# A minibinder against an Rrf2 family protein

Target, an Rrf2 family protein from Flavobacteriaceae: MLSNSSKYAINAVIYLAIHSSASHRIAPKDVAEALHIPTPFLAKILQTLARKKVISSNKGPGGGFWLSDEEKQAPLMTVVEQIGEADKFIACAMGFKECSSEKPCPLHASVQPFRDNFMRELTENSIASFAQKIADKTAFLSPTE

Starting binder, 65 residues: DDDDEEEEAVIAAFREFFGDDFLEEFLRYFRRFLREWRRRGGGSRAEFIKEVMRLMLLFFIERLQ

Predicted complex (target, then binder):
């Protein structure tokens, strides 16, 4: 299962890809409010991603976080890897020892094609690609009940 | 029928990746996706799984937007 840090990191990066630029930097507070994430927790995630060069940051008045065009082209998997939870999740999804030795999965065979495609989606699609799909509000993402 | 078996596999995958939170809401989207996918004549099983995984991921991202 993806950690909460990885889930929030993915969402924060997609938000910045949609709404930020070098000339429109977004403060951690504003990202946290938009995503309904506690500000201190999200601020730590954004600082980590900036330190890892996944996103850009500027200090001082008018400062904040943003994604450059180059950063937007990175695979979405880069976000998961740099937040530090990817090795456990990737190992489990690929059926490595840590998952298979202590957590037998009775549905392992039926779930494996979904695991493979989950990894493929994160690896083969850029941050920009996901950001565009979210911004366009495709029919598959429209909640109609 | 085969729809129930597919839904069980999708439920198991969703739980593995995202846990139980929002599962019932996701399933409403999945069932609508399934009807639309069938109306268009379907596709290969590989394409189906790819589209379902994309739906799951986009659903989860949109939940927090």
């Amino acid at each position: 299962m993806l950690s909460n840090s990885s889930k929030y990191a993915i969402n924060a990066v997609i938000y910045l890809a949609i709404h930020s630029s070098a000339s429109h930097r977004i403060a951690p507070k504003d990202v946290a409010e938009a995503l309904h994430i506690p500000t201190p927790f999200l601020a730590k995630i954004l600082q980590t991603l900036a330190r890892k060069k996944v996103i850009s940051s500027n200090k001082g008045p008018g400062g904040g976080f943003w994604l450059s065009d180059e950063e937007k082209q990175a695979p979405l998997m880069t976000v998961v890897e740099q937040i530090g939870e990817a090795d456990k999740f990737i190992a489990c999804a690929m059926g490595f020892k840590e998952c298979s030795s202590e957590k037998p999965c009775p549905l392992h065979a039926s779930v494996q094609p979904f695991r493979d495609n989950f990894m493929r989606e994160l690896t083969e699609n850029s941050i920009a690609s996901f950001a565009q799909k979210i911004a366009d509000k495709t029919a598959f993402l429209s909640p109609t009940e | 029928d085969d729809d129930d078996e597919e839904e069980e596999a999708v439920i198991a995958a969703f739980r593995e990746f995202f846990g139980d939170d929002f599962l019932e809401e996701f399933l409403r989207y999945f069932r609508r996706f399934l009807r639309e996918w069938r109306r268009r004549g379907g596709g290969s099983r590989a394409e189906f799984i790819k589209e379902v995984m994309r739906l799951m991921l986009l659903f989860f991202i949109e939940r927090l937007q």

The site was largely helical. The target offered hydrophobic side chains such as Ile10, Phe89, Phe114, Phe118 and Phe130, alongside polar Lys7, Asn11, Arg115 and Glu121, with loops contributing near both termini. The binder met this surface mainly with helices 1 and 3, while helix 2 reached the target's C-terminal tail.

All the structures and binding outcomes here came from computational prediction, not from measurement. Each mutant was compared with the parent sequence, meaning the best design up to that point.

## The target's Lys7 and the binder's outer face

We began with F60D. In helix 3 of the binder, Phe60 lay against the target's Lys7. Computed binding went down, and the mutation was dropped. Aspartate only grazed the target's Lys7 and Asn11. An acid might seem a natural partner for lysine, but lysine also has a long hydrocarbon stem, and a ring probably covered it better than a short, charged group could.

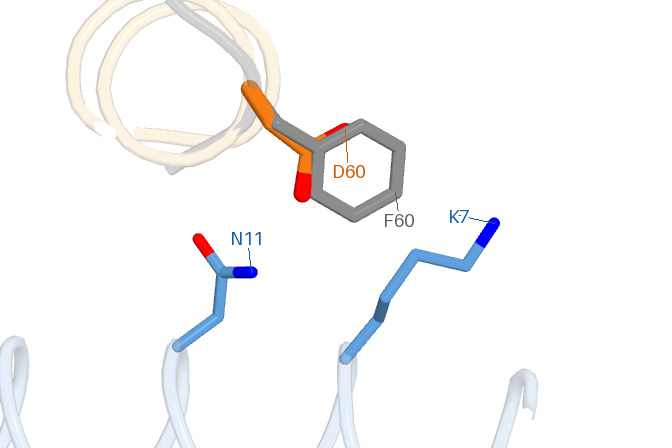
F60D is shown with target Lys7 and Asn11, the old side chain in gray, the new one in orange and target residues in blue. Dashes in these pictures mark polar contacts in a single prediction; a bond that most other predictions lack is treated as absent in the text.

Next came R28P, in helix 2, where the arginine had no stable contact with the target. Predicted affinity held level, so the parent sequence stayed. Proline found no partner either, although contacts shifted elsewhere. Proline usually strains a helix, but no net cost showed here.

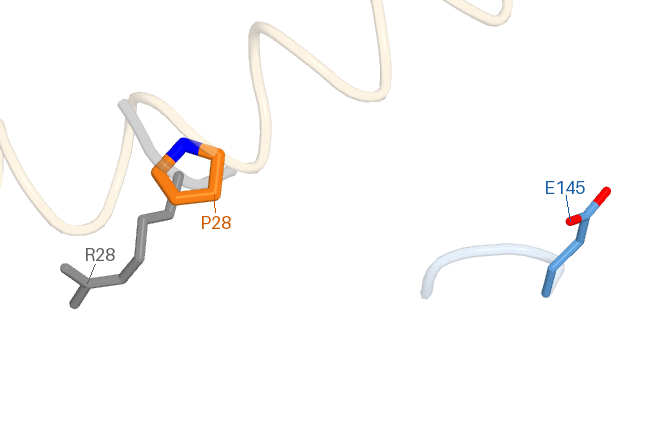
R28P is shown with target Glu145.

E25N removed a charge from the same helix, at a glutamate that also lacked a lasting target contact. The modelled interface was about as good as before, and the mutation was not kept. Asparagine likewise stayed unengaged, which probably explains why the charge mattered little.

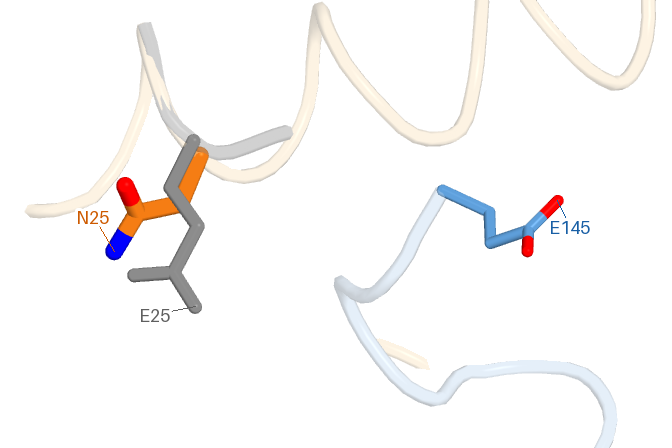
E25N is shown with target Glu145.

## The aromatic patch and the target's tail

F17G removed a side chain from helix 1. The binder's Phe17 had rested against the target's Phe89, Phe114, Arg115 and Phe118, while its backbone hydrogen-bonded to that of target Leu2. Computed binding went down sharply, and the mutant was discarded. It could not be placed on the target with confidence. Glycine presumably left the aromatic patch uncovered, and its flexibility may also have loosened the helix.

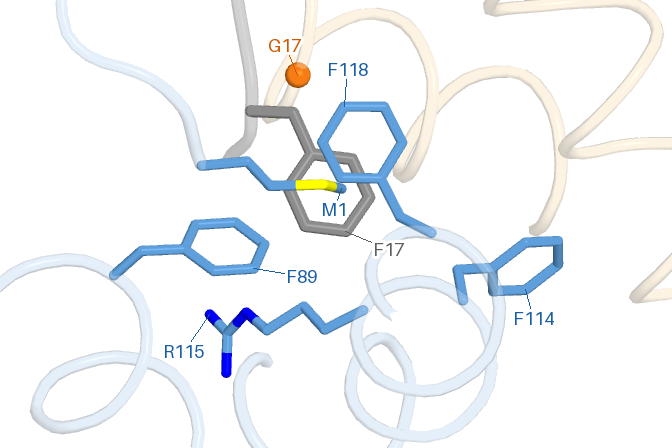
F17G is shown with target Met1, Phe89, Phe114, Arg115 and Phe118.

Y29F/R32W/K50R changed three positions together. Binder Tyr29 had lain along the target's Leu141, Ser142 and Pro143. Binder Arg32 had brushed target Pro143 and Thr144, and binder Lys50 had just reached target Asn117 and Glu121. Expected affinity was essentially unchanged, and the parent sequence remained.

The new phenylalanine met target Phe140 and the tryptophan met target Leu141, while the new arginine lay against the target's similarly charged Arg120. The binder's Phe33 and Glu62 lost their contacts with the tail, so gains and losses may have cancelled.

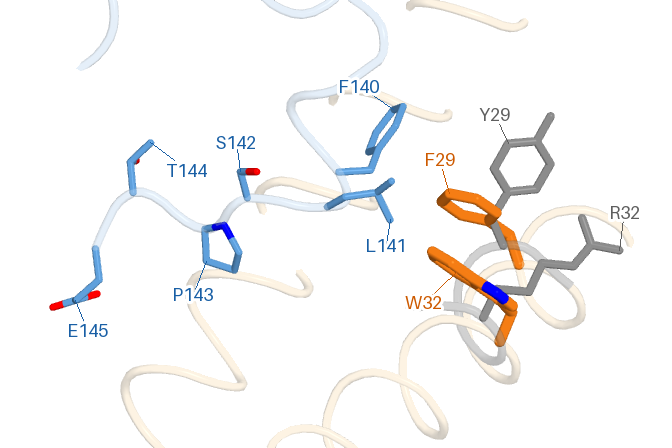
R32W and Y29F are shown with the target's tail from Phe140 to Glu145.

R28K exchanged one positive side chain for another where arginine had no regular target partner. Computed binding hardly moved, and the mutation was left behind. Lysine had no such partner either, consistent with a position outside the interface.

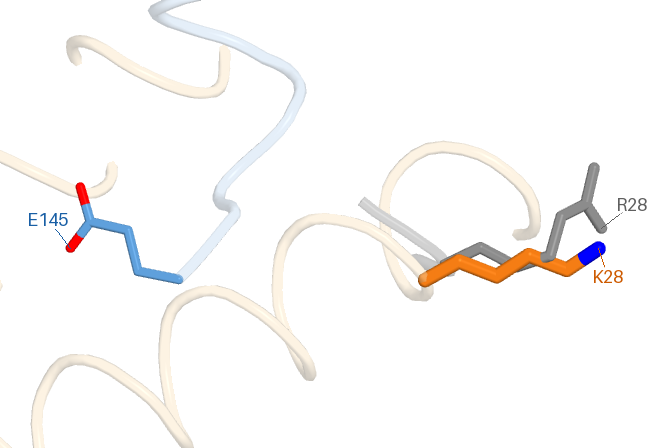
R28K is shown with target Glu145.

Then came F17S/R54Y/Q65L. Binder Phe17 had occupied the aromatic patch, Arg54 had leaned on target Glu121 near target Lys133, and the binder's Gln65 had hydrogen-bonded to the backbone of target Asn11. The modelled interface deteriorated severely, and the set was rejected. No reliable bound arrangement emerged. A small, polar residue at position 17 was a plausible cause, given the glycine result, but the other mutations could have contributed.

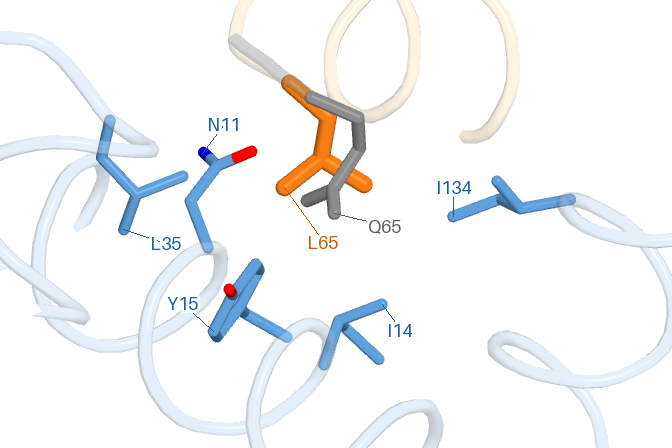
Q65L is shown with target Asn11, Ile14, Tyr15, Leu35 and Ile134.

F18Y/R32W/F33Y altered the binder's Phe18, which touched target Phe118, its Arg32, which skimmed the tail, and its Phe33, which touched target Phe140. This combination was expected to reduce affinity greatly and was set aside. Its position on the target was too uncertain to read contacts from. Since R32W had been tolerated in other company, suspicion fell on the added hydroxyls, which are costly to bury without a partner. Neither tyrosine was tested alone.

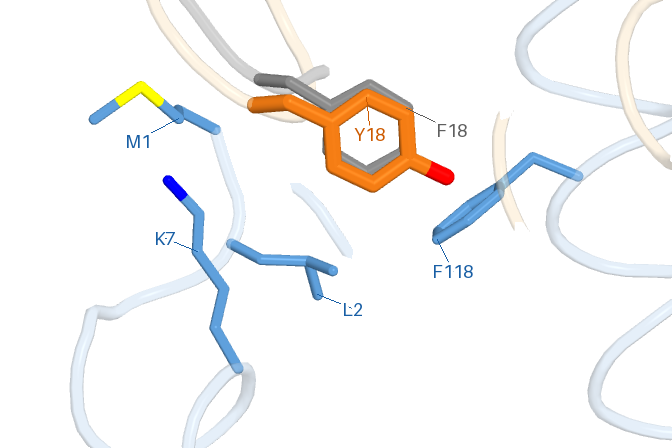
F18Y is shown with target Met1, Leu2, Lys7 and Phe118.

F17I put a branched aliphatic side chain where the ring had contacted the target's Phe89, Phe114, Arg115 and Phe118. Computed binding went up, and this mutant became the parent sequence.

Isoleucine retained the backbone hydrogen bond to target Leu2 and the packing against target Phe89 and Phe118, while giving up Phe114 and Arg115. Taken with glycine and serine, this suggested that position 17 needed hydrophobic bulk, and that a more compact shape fitted better than a ring.

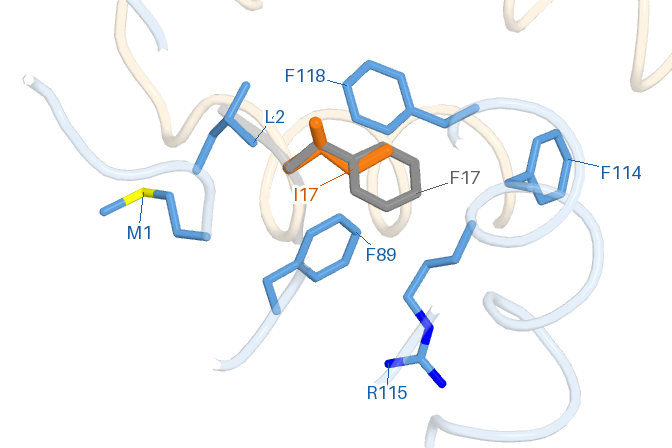
F17I is shown with target Met1, Leu2, Phe89, Phe114, Arg115 and Phe118.

## The surface under binder helix 3

On that background came E16G/L58F/F60S. Binder Glu16 had formed a salt bridge with target Arg115 and a backbone hydrogen bond with target Met1. Binder Leu58 had sat against the target's Phe130, Lys133 and Phe140, and binder Phe60 against its Lys7. The modelled interface deteriorated, so none of these mutations was carried forward.

Glycine preserved the backbone bond but lost the salt bridge. The new phenylalanine traded target Phe140 for Ile134, and serine made only a glancing contact with target Asn11. The loss of packing at position 60 echoed F60D, although the blame could not be assigned to one mutation.

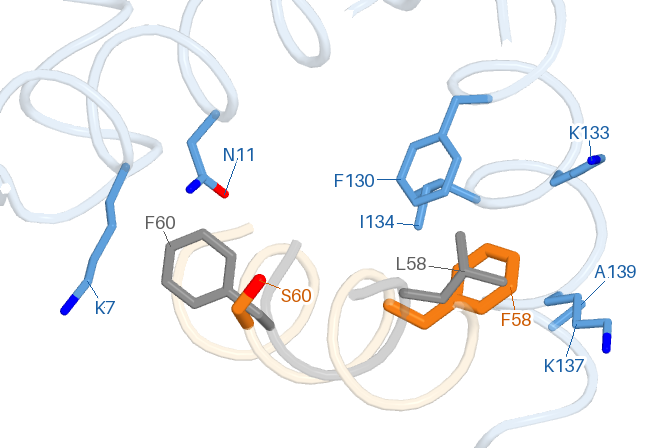
L58F and F60S are shown with target Lys7, Asn11, Phe130, Lys133, Ile134, Lys137 and Ala139.

M53A/L57V/E62R lay entirely within helix 3. The methionine had contacted target Phe114, Asn117 and Phe118, the leucine target Leu122 and Phe130, and the glutamate target Phe140. Together the mutations were expected to enhance affinity, and all three joined F17I in the parent sequence.

Alanine still reached target Asn117 and Phe118, valine added target Phe118 to leucine's contacts, and the binder's Phe48 now met target Phe114. Arginine lay against target Phe140 and Lys137, despite sharing the lysine's charge. Smaller side chains may have let the helix settle more snugly, but the credit belonged to the set.

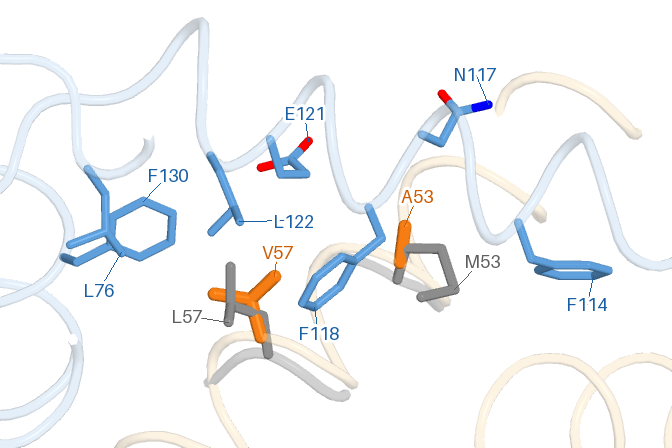
L57V and M53A are shown with target Leu76, Phe114, Asn117, Phe118, Glu121, Leu122 and Phe130.

L64G acted at the end of helix 3, where leucine had pressed against target Asn11. Computed binding went up substantially, and the mutation entered the parent sequence. Glycine only brushed the target's Asn11 and Leu35, and binder Gln65 lost its packing against target Ile134, so the contacts did not explain the gain. Perhaps leucine had crowded a polar spot, or glycine allowed the end of the chain to turn more comfortably.

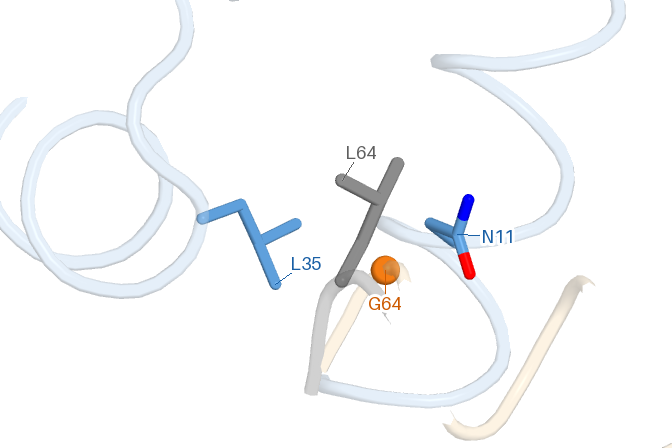
L64G is shown with target Asn11 and Leu35.

## Around the target's Phe114 and Glu121, and the binder's surface

D20E lengthened an acidic residue in a binder loop, where aspartate had no persistent target contact. The modelled interface neither improved nor deteriorated appreciably, and the parent sequence stood. Glutamate carried the same charge and also remained free of the target, so there was probably little to change.

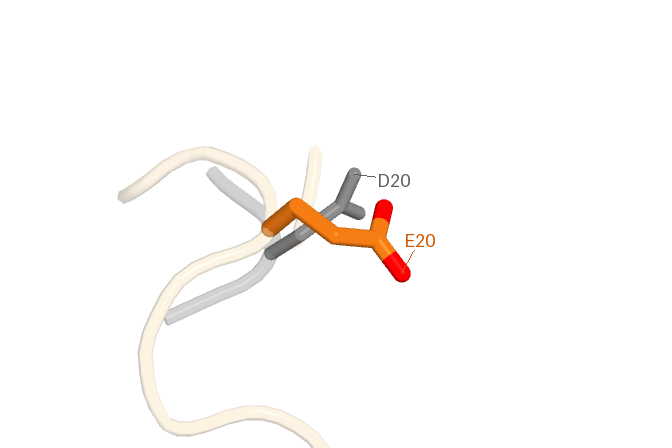
D20E is shown with no target residue close enough to draw.

E6L placed a hydrophobic residue in helix 1, where glutamate had lightly touched target Phe114. Computed binding stayed about the same, and the mutation was not adopted. Leucine made no consistent target contact, though some contacts with the tail rearranged. Being near an aromatic ring was apparently of little use without packing against it.

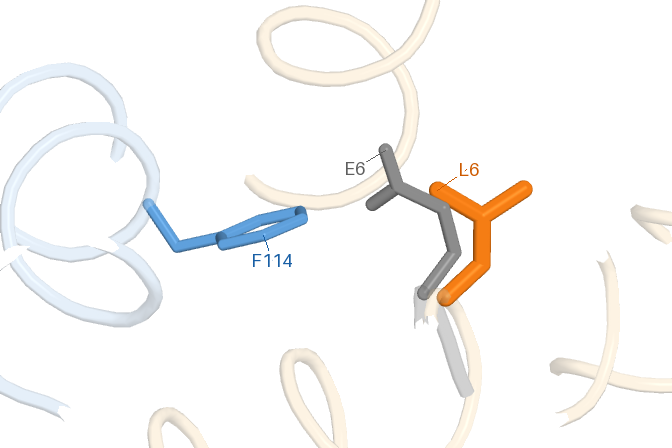
E6L is shown with target Phe114.

R54A shortened the arginine that lay against target Glu121 and near the positive target Lys133. Little change in affinity was predicted, and the parent sequence was retained. Alanine still touched Glu121, while contacts with the tail were both gained and lost. Relief of repulsion from the lysine may have offset lost attraction to the glutamate.

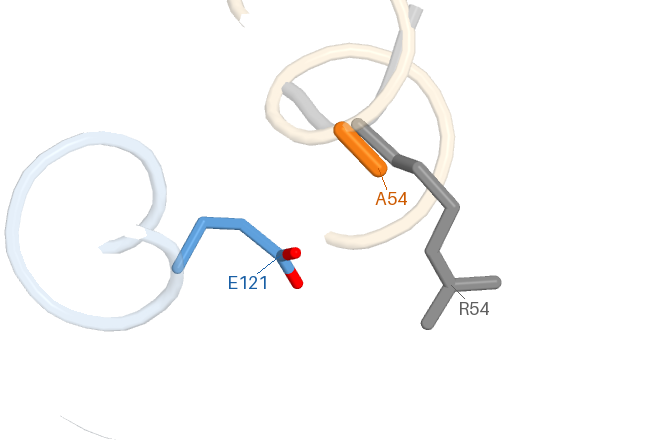
R54A is shown with target Glu121.

R28V introduced a branched side chain in helix 2, replacing the arginine that had no firm target contact. The outcome was a near tie in computed binding, and valine was not kept. Like proline and lysine, it formed no lasting contact, suggesting that the target was largely indifferent to this position.

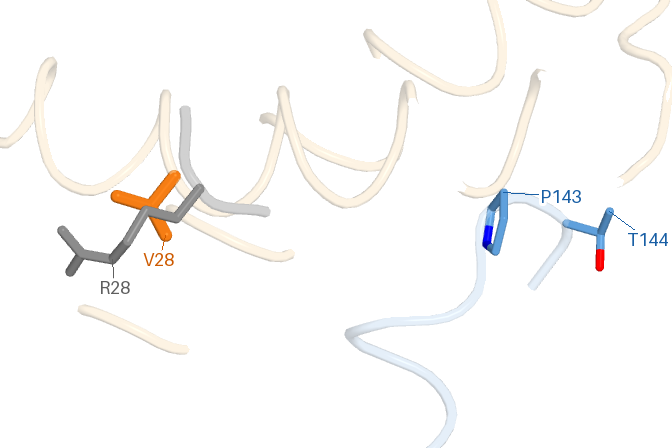
R28V is shown with target Pro143 and Thr144.

## The whole interface

The best design carried F17I/M53A/L57V/E62R/L64G. Its computed binding was far better than that of the starting binder, and its interface was predicted with confidence.

Final sequence: DDDDEEEEAVIAAFREIFGDDFLEEFLRYFRRFLREWRRRGGGSRAEFIKEVARLMVLFFIRRGQ

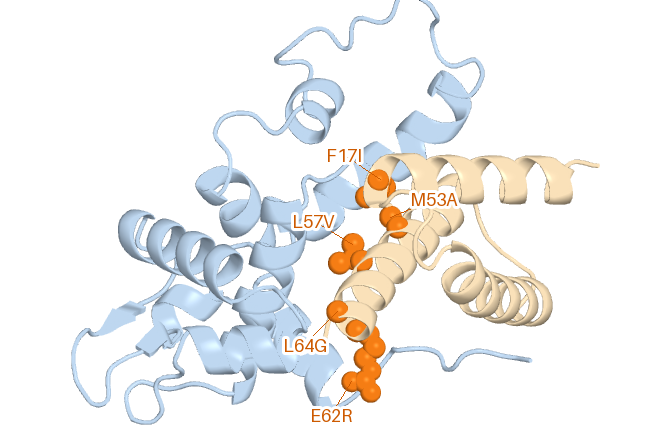
The final complex is shown with the target in pale blue, the binder in pale orange and the side chains that differ from the start as orange spheres.

So what did this target want? The predictions favored hydrophobic cover for its aromatic patch. Binder Ile17 met target Phe89 and Phe118, supported by binder Phe18, while the binder's Val10, Ala13, Phe48, Ile49 and Val52 gathered around target Phe114. Further along, binder Leu58 and Ile61 covered target Phe130. Polar contacts flanked this core, from binder Glu16 to target Arg115 and from binder Gln65 to target Asn11, though neither was tested alone.

In binder helix 3, the predictions favored small nonpolar residues at 53 and 57, as a set with Arg62, along with phenylalanine at 60 and glycine at 64. They argued against tiny or small polar residues at 17 and 60, and against the combination that put tyrosines at 18 and 33. The substitutions tried at binder positions 6, 20, 25 and 28, and alanine at 54, made little difference to computed binding.